# Recognition of a DUF1330 protein by a minibinder

A methionine on one strand of the target offers a partner both a greasy side chain and a backbone available for hydrogen bonding. It belongs to a DUF1330 domain-containing protein from Gammaproteobacteria, in a site bordered by a helical face and a polar loop.

Target: MAAYLLIQATIEDMAAFKRYTAVVPQLVQKYGGQYVVMESNHVLLEGKHKPGSVVLSTWPDEAAAQKFWQSDEYSAAKQLRHGSGKFHVMLLHSLGA

Starting binder, 82 residues: MSRPERARERLYRILDDAIEKGKSAEELVREFREVLEKEPGVSPELIELLLRAARRVRQNEDPAMVYYGRVVLKALIDKHLQ

All structures and binding outcomes here come from a predictive model, not from measurement. Each mutant is made from, and compared with, the best design so far, called the incumbent.

## 1. N60L

The binder's loop residue N60 lies against target E39 and hydrogen-bonds to target M38 and S40. With leucine, predicted affinity increases, and the mutant becomes the incumbent. L60 gives up those bonds but keeps E39, while binder E61 gains a hydrogen bond to target N41. Leucine may better suit the glutamate's hydrocarbon stem.

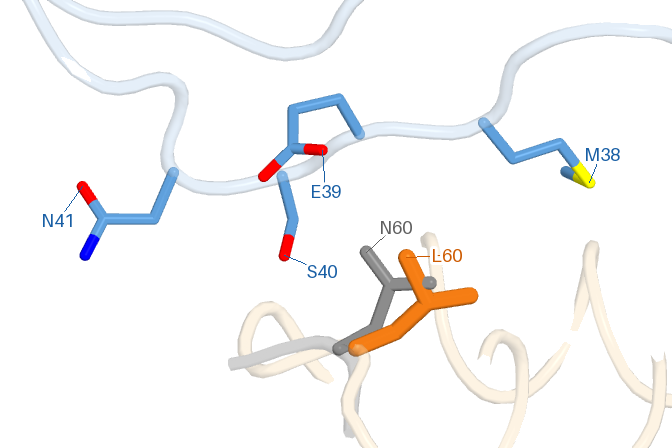
N60L beside target M38, E39, S40 and N41, with the old side chain gray, the new orange and target residues blue. In every panel, a dashed line is a polar contact in that particular model; the text counts only contacts that most of the models share.

## 2. D62P/A64Y/L76E

The backbone of D62 bonds to target S40, A64 nestles against target I11 and F17, and L76 grazes target Q29. The model finds this mutant far less likely to bind, and it is dropped. No reliable complex emerges. Proline may distort the loop, or tyrosine may overfill alanine's space.

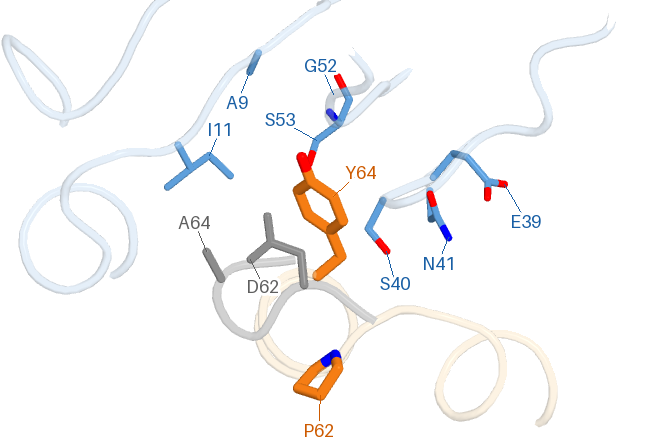
A64Y and D62P laid onto the earlier design's pose, near target I11, S40 and S53.

## 3. S43D/V71G

S43 has no lasting target contact, while V71, on helix 4, rests on target A22 and P25. Predicted affinity is essentially unchanged, so the incumbent stays. Glycine only skims the surface, but binder Y68 gains contacts with target Y20 and V24, perhaps compensating.

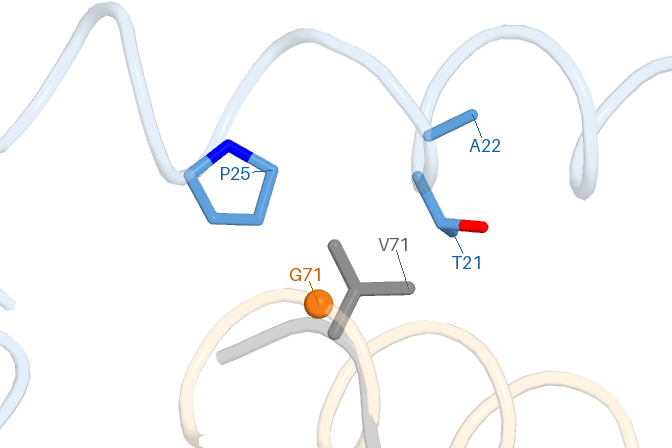
V71G with target T21, A22 and P25.

## 4. E61R/M65Q/A75V

E61 hydrogen-bonds to target S40 and N41, M65 fits among target I11, M38, S40 and S53, and A75 meets target P25. Predicted affinity decreases sharply, and the mutant is set aside. R61 loses the N41 bond, Q65 bonds to target S53 and the E39 backbone, and V75 reaches target Q26 and Q29. Burying a polar amide in methionine's place may cost more than its hydrogen bonds repay.

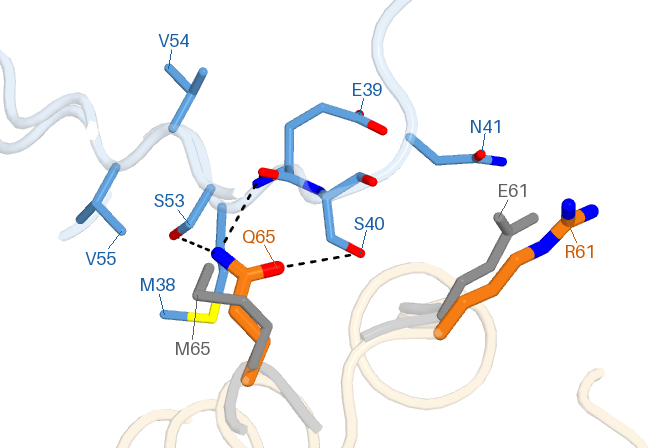
M65Q and E61R with target M38, E39, S40, N41 and S53.

## 5. E61K/Y68T

E61 engages the target loop. Y68 spans target F17, T21, P25, Y35, M38 and V55, hydrogen-bonding to Y35. By the model, binding becomes much less likely, and neither mutation is kept. The binder has no dependable placement, plausibly because threonine is too short to replace the ring.

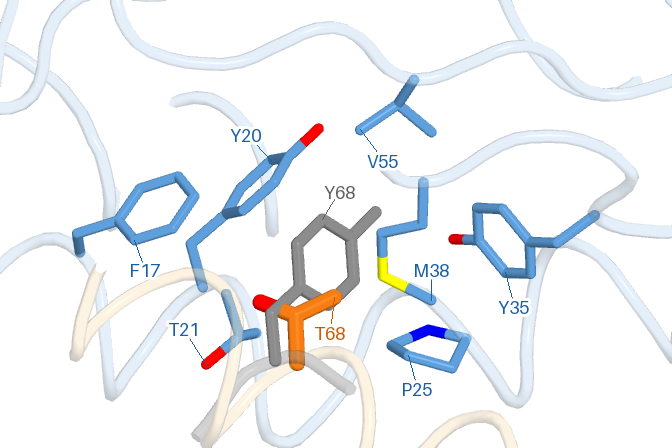
Y68T among target F17, T21, P25, Y35 and M38.

## 6. L60Q/M65W/V72Y

L60 leans on target E39, M65 lies between target I11 and M38, and V72 covers target P25, Y35 and M38. The mutant is predicted to bind far more weakly, leaving the incumbent in place. Its orientation is uncertain. Two bulky aromatics may crowd M38, although the loss of leucine could also contribute.

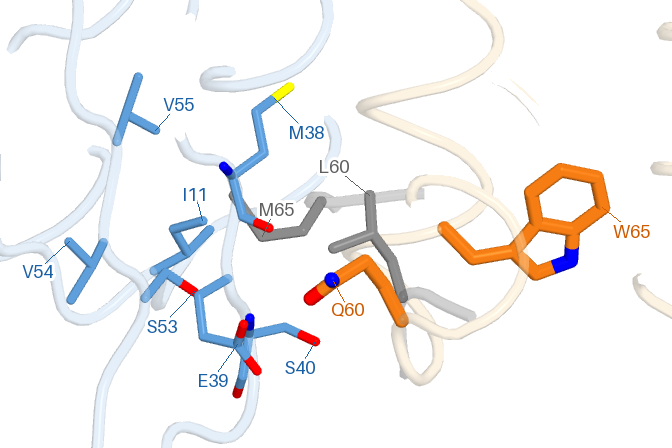
M65W and L60Q laid onto the earlier design's pose, near target I11, M38 and E39.

## 7. M65Y/D78Y

M65 occupies its niche beside target M38, and D78 brushes target Q26. Predicted affinity decreases, and the incumbent holds. Y65 adds target F17 and a hydrogen bond to S53, while Y78 finds no regular partner. Binder Y68 loses target V55, and binder V72 loses target M38, suggesting that the new ring at 65 unsettles its neighbours.

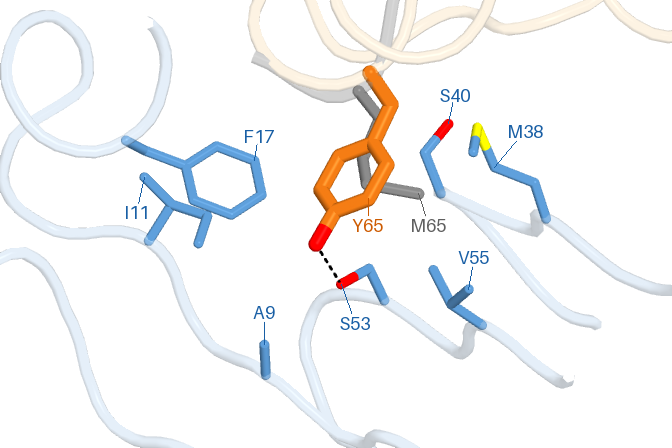
M65Y with target I11, F17, M38 and S53.

## 8. G69L/L73F

G69 lies just within reach of target M38, and L73 makes no persistent target contact. A large decrease in predicted affinity rules this mutant out. The contacts hardly change and do not explain the result. The added bulk might disturb the binder's own packing.

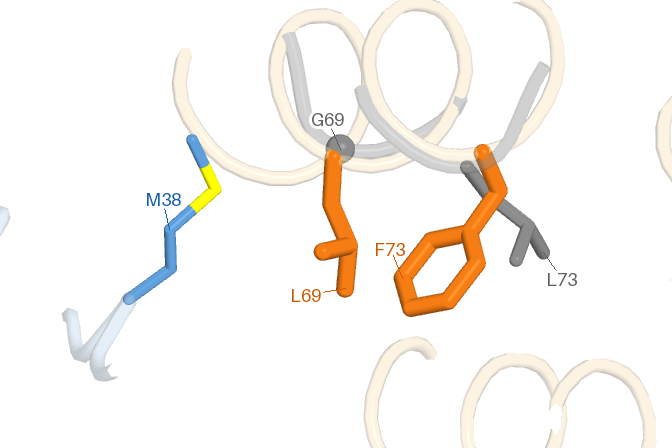
G69L and L73F with target M38.

## 9. V72L/L76A

V72 sits on target P25, Y35 and M38, with L76 at the fringe near target Q29. The mutant is far less likely to bind, by the model, and is discarded. No trustworthy arrangement appears. Leucine may be too long at 72, or L76 may be needed to support the helix.

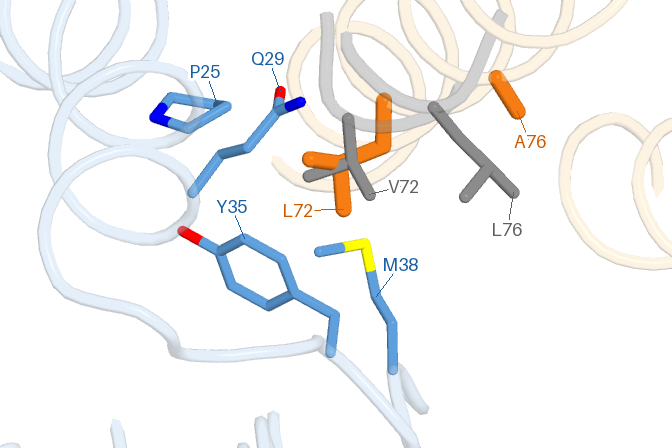
V72L and L76A with target P25, Q29, Y35 and M38.

## 10. Y68I

Y68 bridges the target's helical face and strands, bonding to target Y35. Predicted affinity decreases steeply, so tyrosine stays. The model can no longer place the binder with assurance, and this time a single mutation is responsible. Hydrophobicity alone seems insufficient, since isoleucine, like threonine, lacks the ring's breadth and reach.

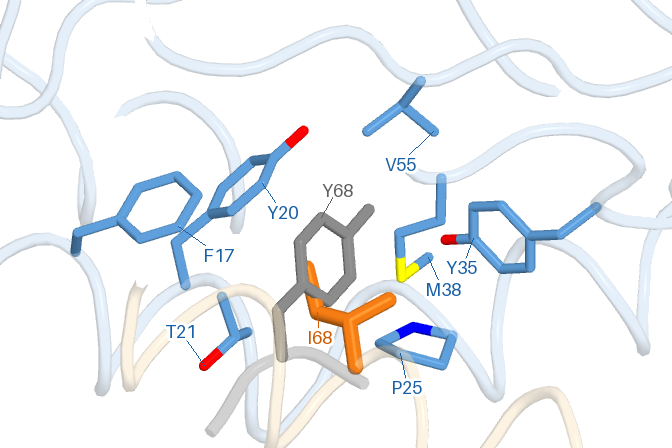
Y68I among target F17, P25, Y35, M38 and V55.

## 11. L60Y/D62G

In the binder's loop, L60 touches target E39 and the D62 backbone bonds to target S40. Much weaker binding is predicted, and the incumbent remains. The complex is poorly defined. Glycine may loosen the loop, or tyrosine may fit badly beside E39.

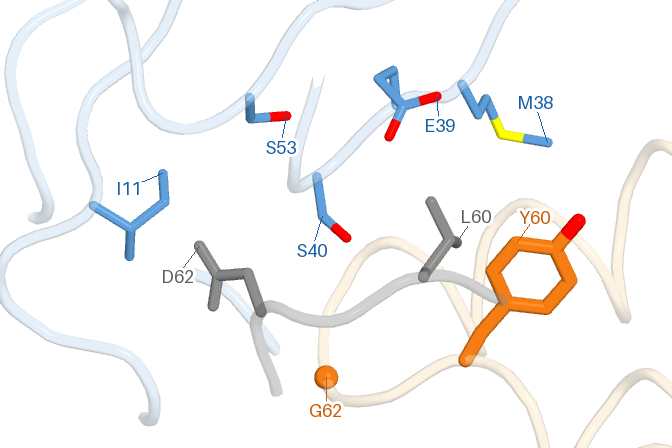
L60Y and D62G near target M38, E39 and S40.

## 12. A53F/A75V

A53, on helix 3, has no stable target contact, and A75 meets target P25. This mutant is predicted to bind more tightly and takes over as incumbent. F53 lightly touches target Y35, while V75 spreads across target P25, Q26 and Q29. Either may help by covering more of the rim. A75V also appeared in mutant 4, whose decline now seems attributable to its other mutations.

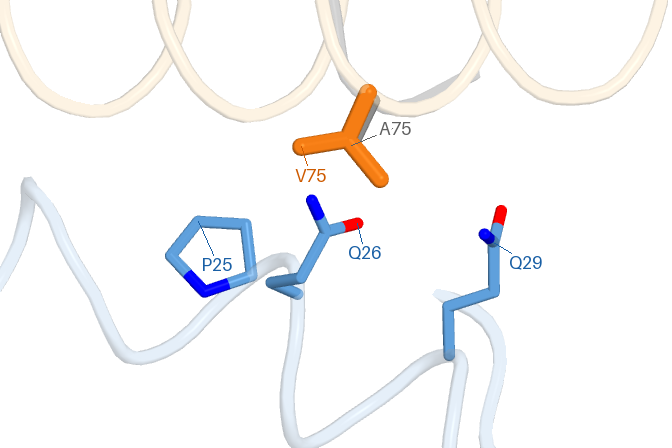
A75V with target P25, Q26 and Q29.

## 13. V72A

V72 contacts target P25, Y35 and M38. Predicted affinity holds about level, and valine is retained. Alanine keeps the same partners, while binder F53 and R56 gain contacts with target M38. The position appears to accept shrinkage more readily than growth.

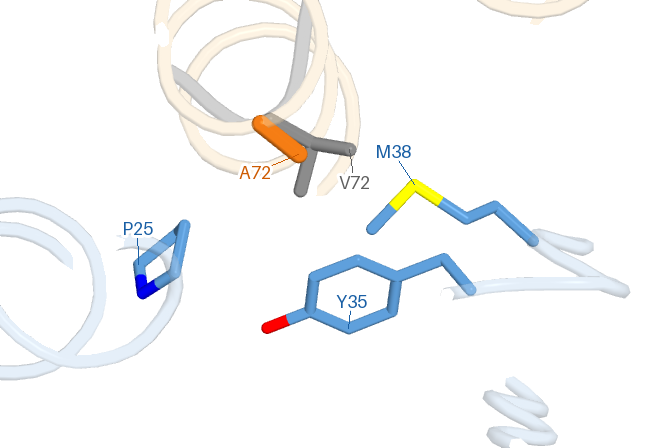
V72A with target P25, Y35 and M38.

## 14. D62S/Y67D

D62 makes its backbone bond to target S40, and Y67 lies along target K18 and T21. The model finds binding about as likely as before, and the incumbent is unchanged. S62 and D67 retain only glancing contacts with target S40 and K18, respectively. Neither original side chain seems essential, though a new bond from binder R56 to the target M38 backbone may offset losses.

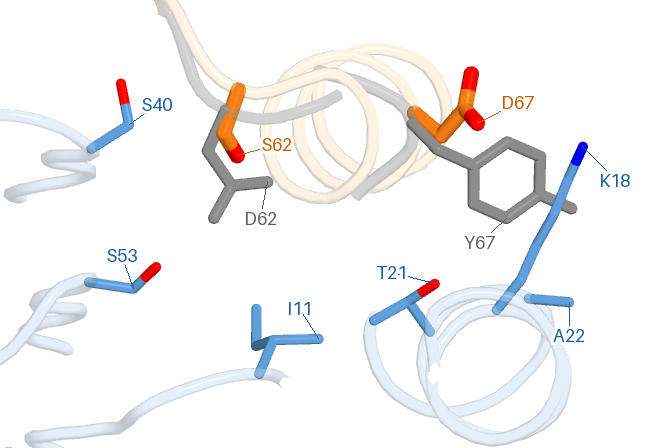
Y67D and D62S near target K18, T21 and S40.

## 15. L46A/E61R/Y67E

L46 has no regular target partner, E61 bonds to target S40 and N41, and Y67 rests against target K18 and T21. Predicted affinity increases, and all three mutations carry forward. A46 remains off the interface, R61 keeps the backbone bond to S40 and lies against N41, and E67 grazes K18.

The contacts offer no clear explanation. Charge may contribute, with arginine in the vicinity of target E39 and glutamate near target K18, but no mutation is isolated. The tolerance of E61R here leaves M65Q as the likeliest liability in mutant 4.

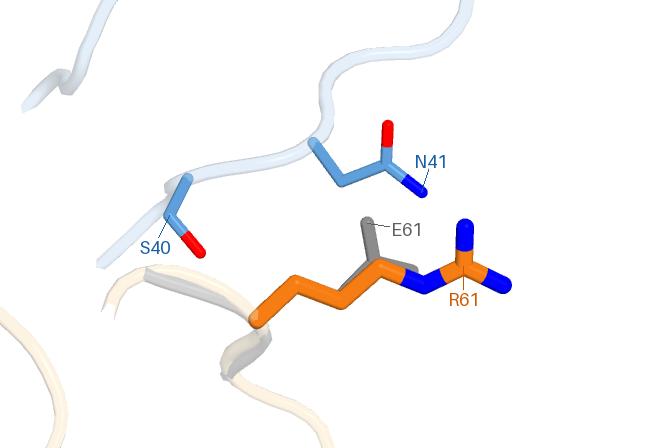
E61R with target S40 and N41.

## 16. R56A/Y68I/V72M

R56 forms a salt bridge with target E39 and bonds to the target M38 backbone. Y68 and V72 share target P25, Y35 and M38. The mutant is predicted to bind far more weakly and is not adopted. No convincing complex forms in the model. Y68I alone had a similar effect, so the other mutations cannot be judged.

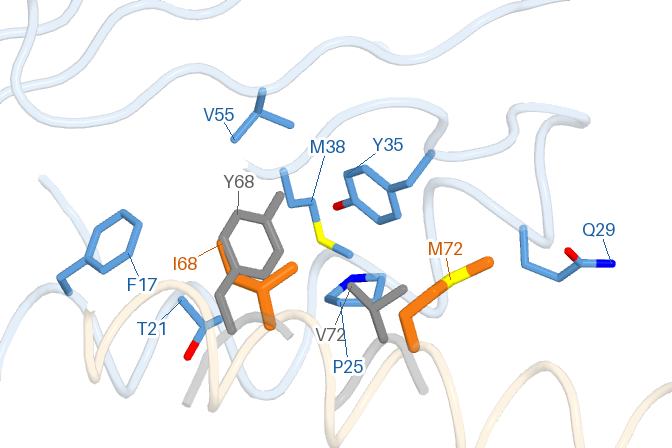
Y68I and V72M among target F17, P25, Y35 and M38.

## What the target wants

The best design is mutant 15, which carries L46A/A53F/N60L/E61R/Y67E/A75V and is predicted to bind far more tightly than the start.

Final binder: MSRPERARERLYRILDDAIEKGKSAEELVREFREVLEKEPGVSPEAIELLLRFARRVRQLRDPAMVEYGRVVLKVLIDKHLQ

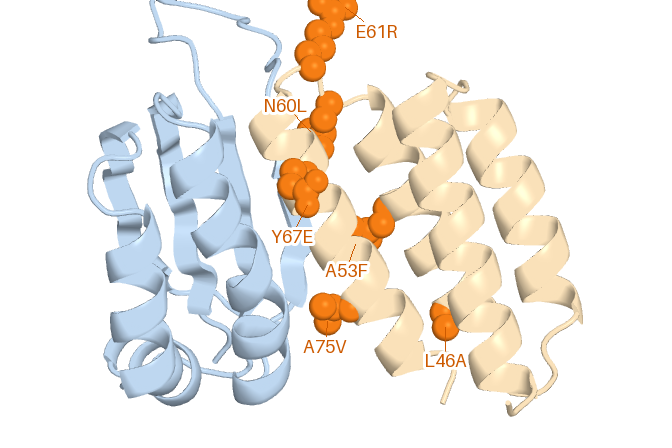
The final complex, with the target pale blue, the binder pale orange and side chains that differ from the start as orange spheres.

The predictions favor a largely nonpolar helix face laid across target F17, P25, Y35 and M38. Its clearest requirement is tyrosine at binder position 68, combining broad packing with a hydrogen bond to target Y35. Beside it, they favor flexible methionine at 65 and valine or alanine at 72.

At the edges, leucine is preferred to asparagine at 60, and the best design retains the salt bridge from R56 to target E39. Phenylalanine at 53, valine at 75, arginine at 61 and glutamate at 67 are favored only as parts of combinations. Positions 67 and 71 appear tolerant.

The predictions argue most directly against short, branched residues at 68. Less certainly, because the mutations came in groups, they discourage polar or aromatic residues at 65, added bulk at 64, 69 and 72, and proline or glycine at 62.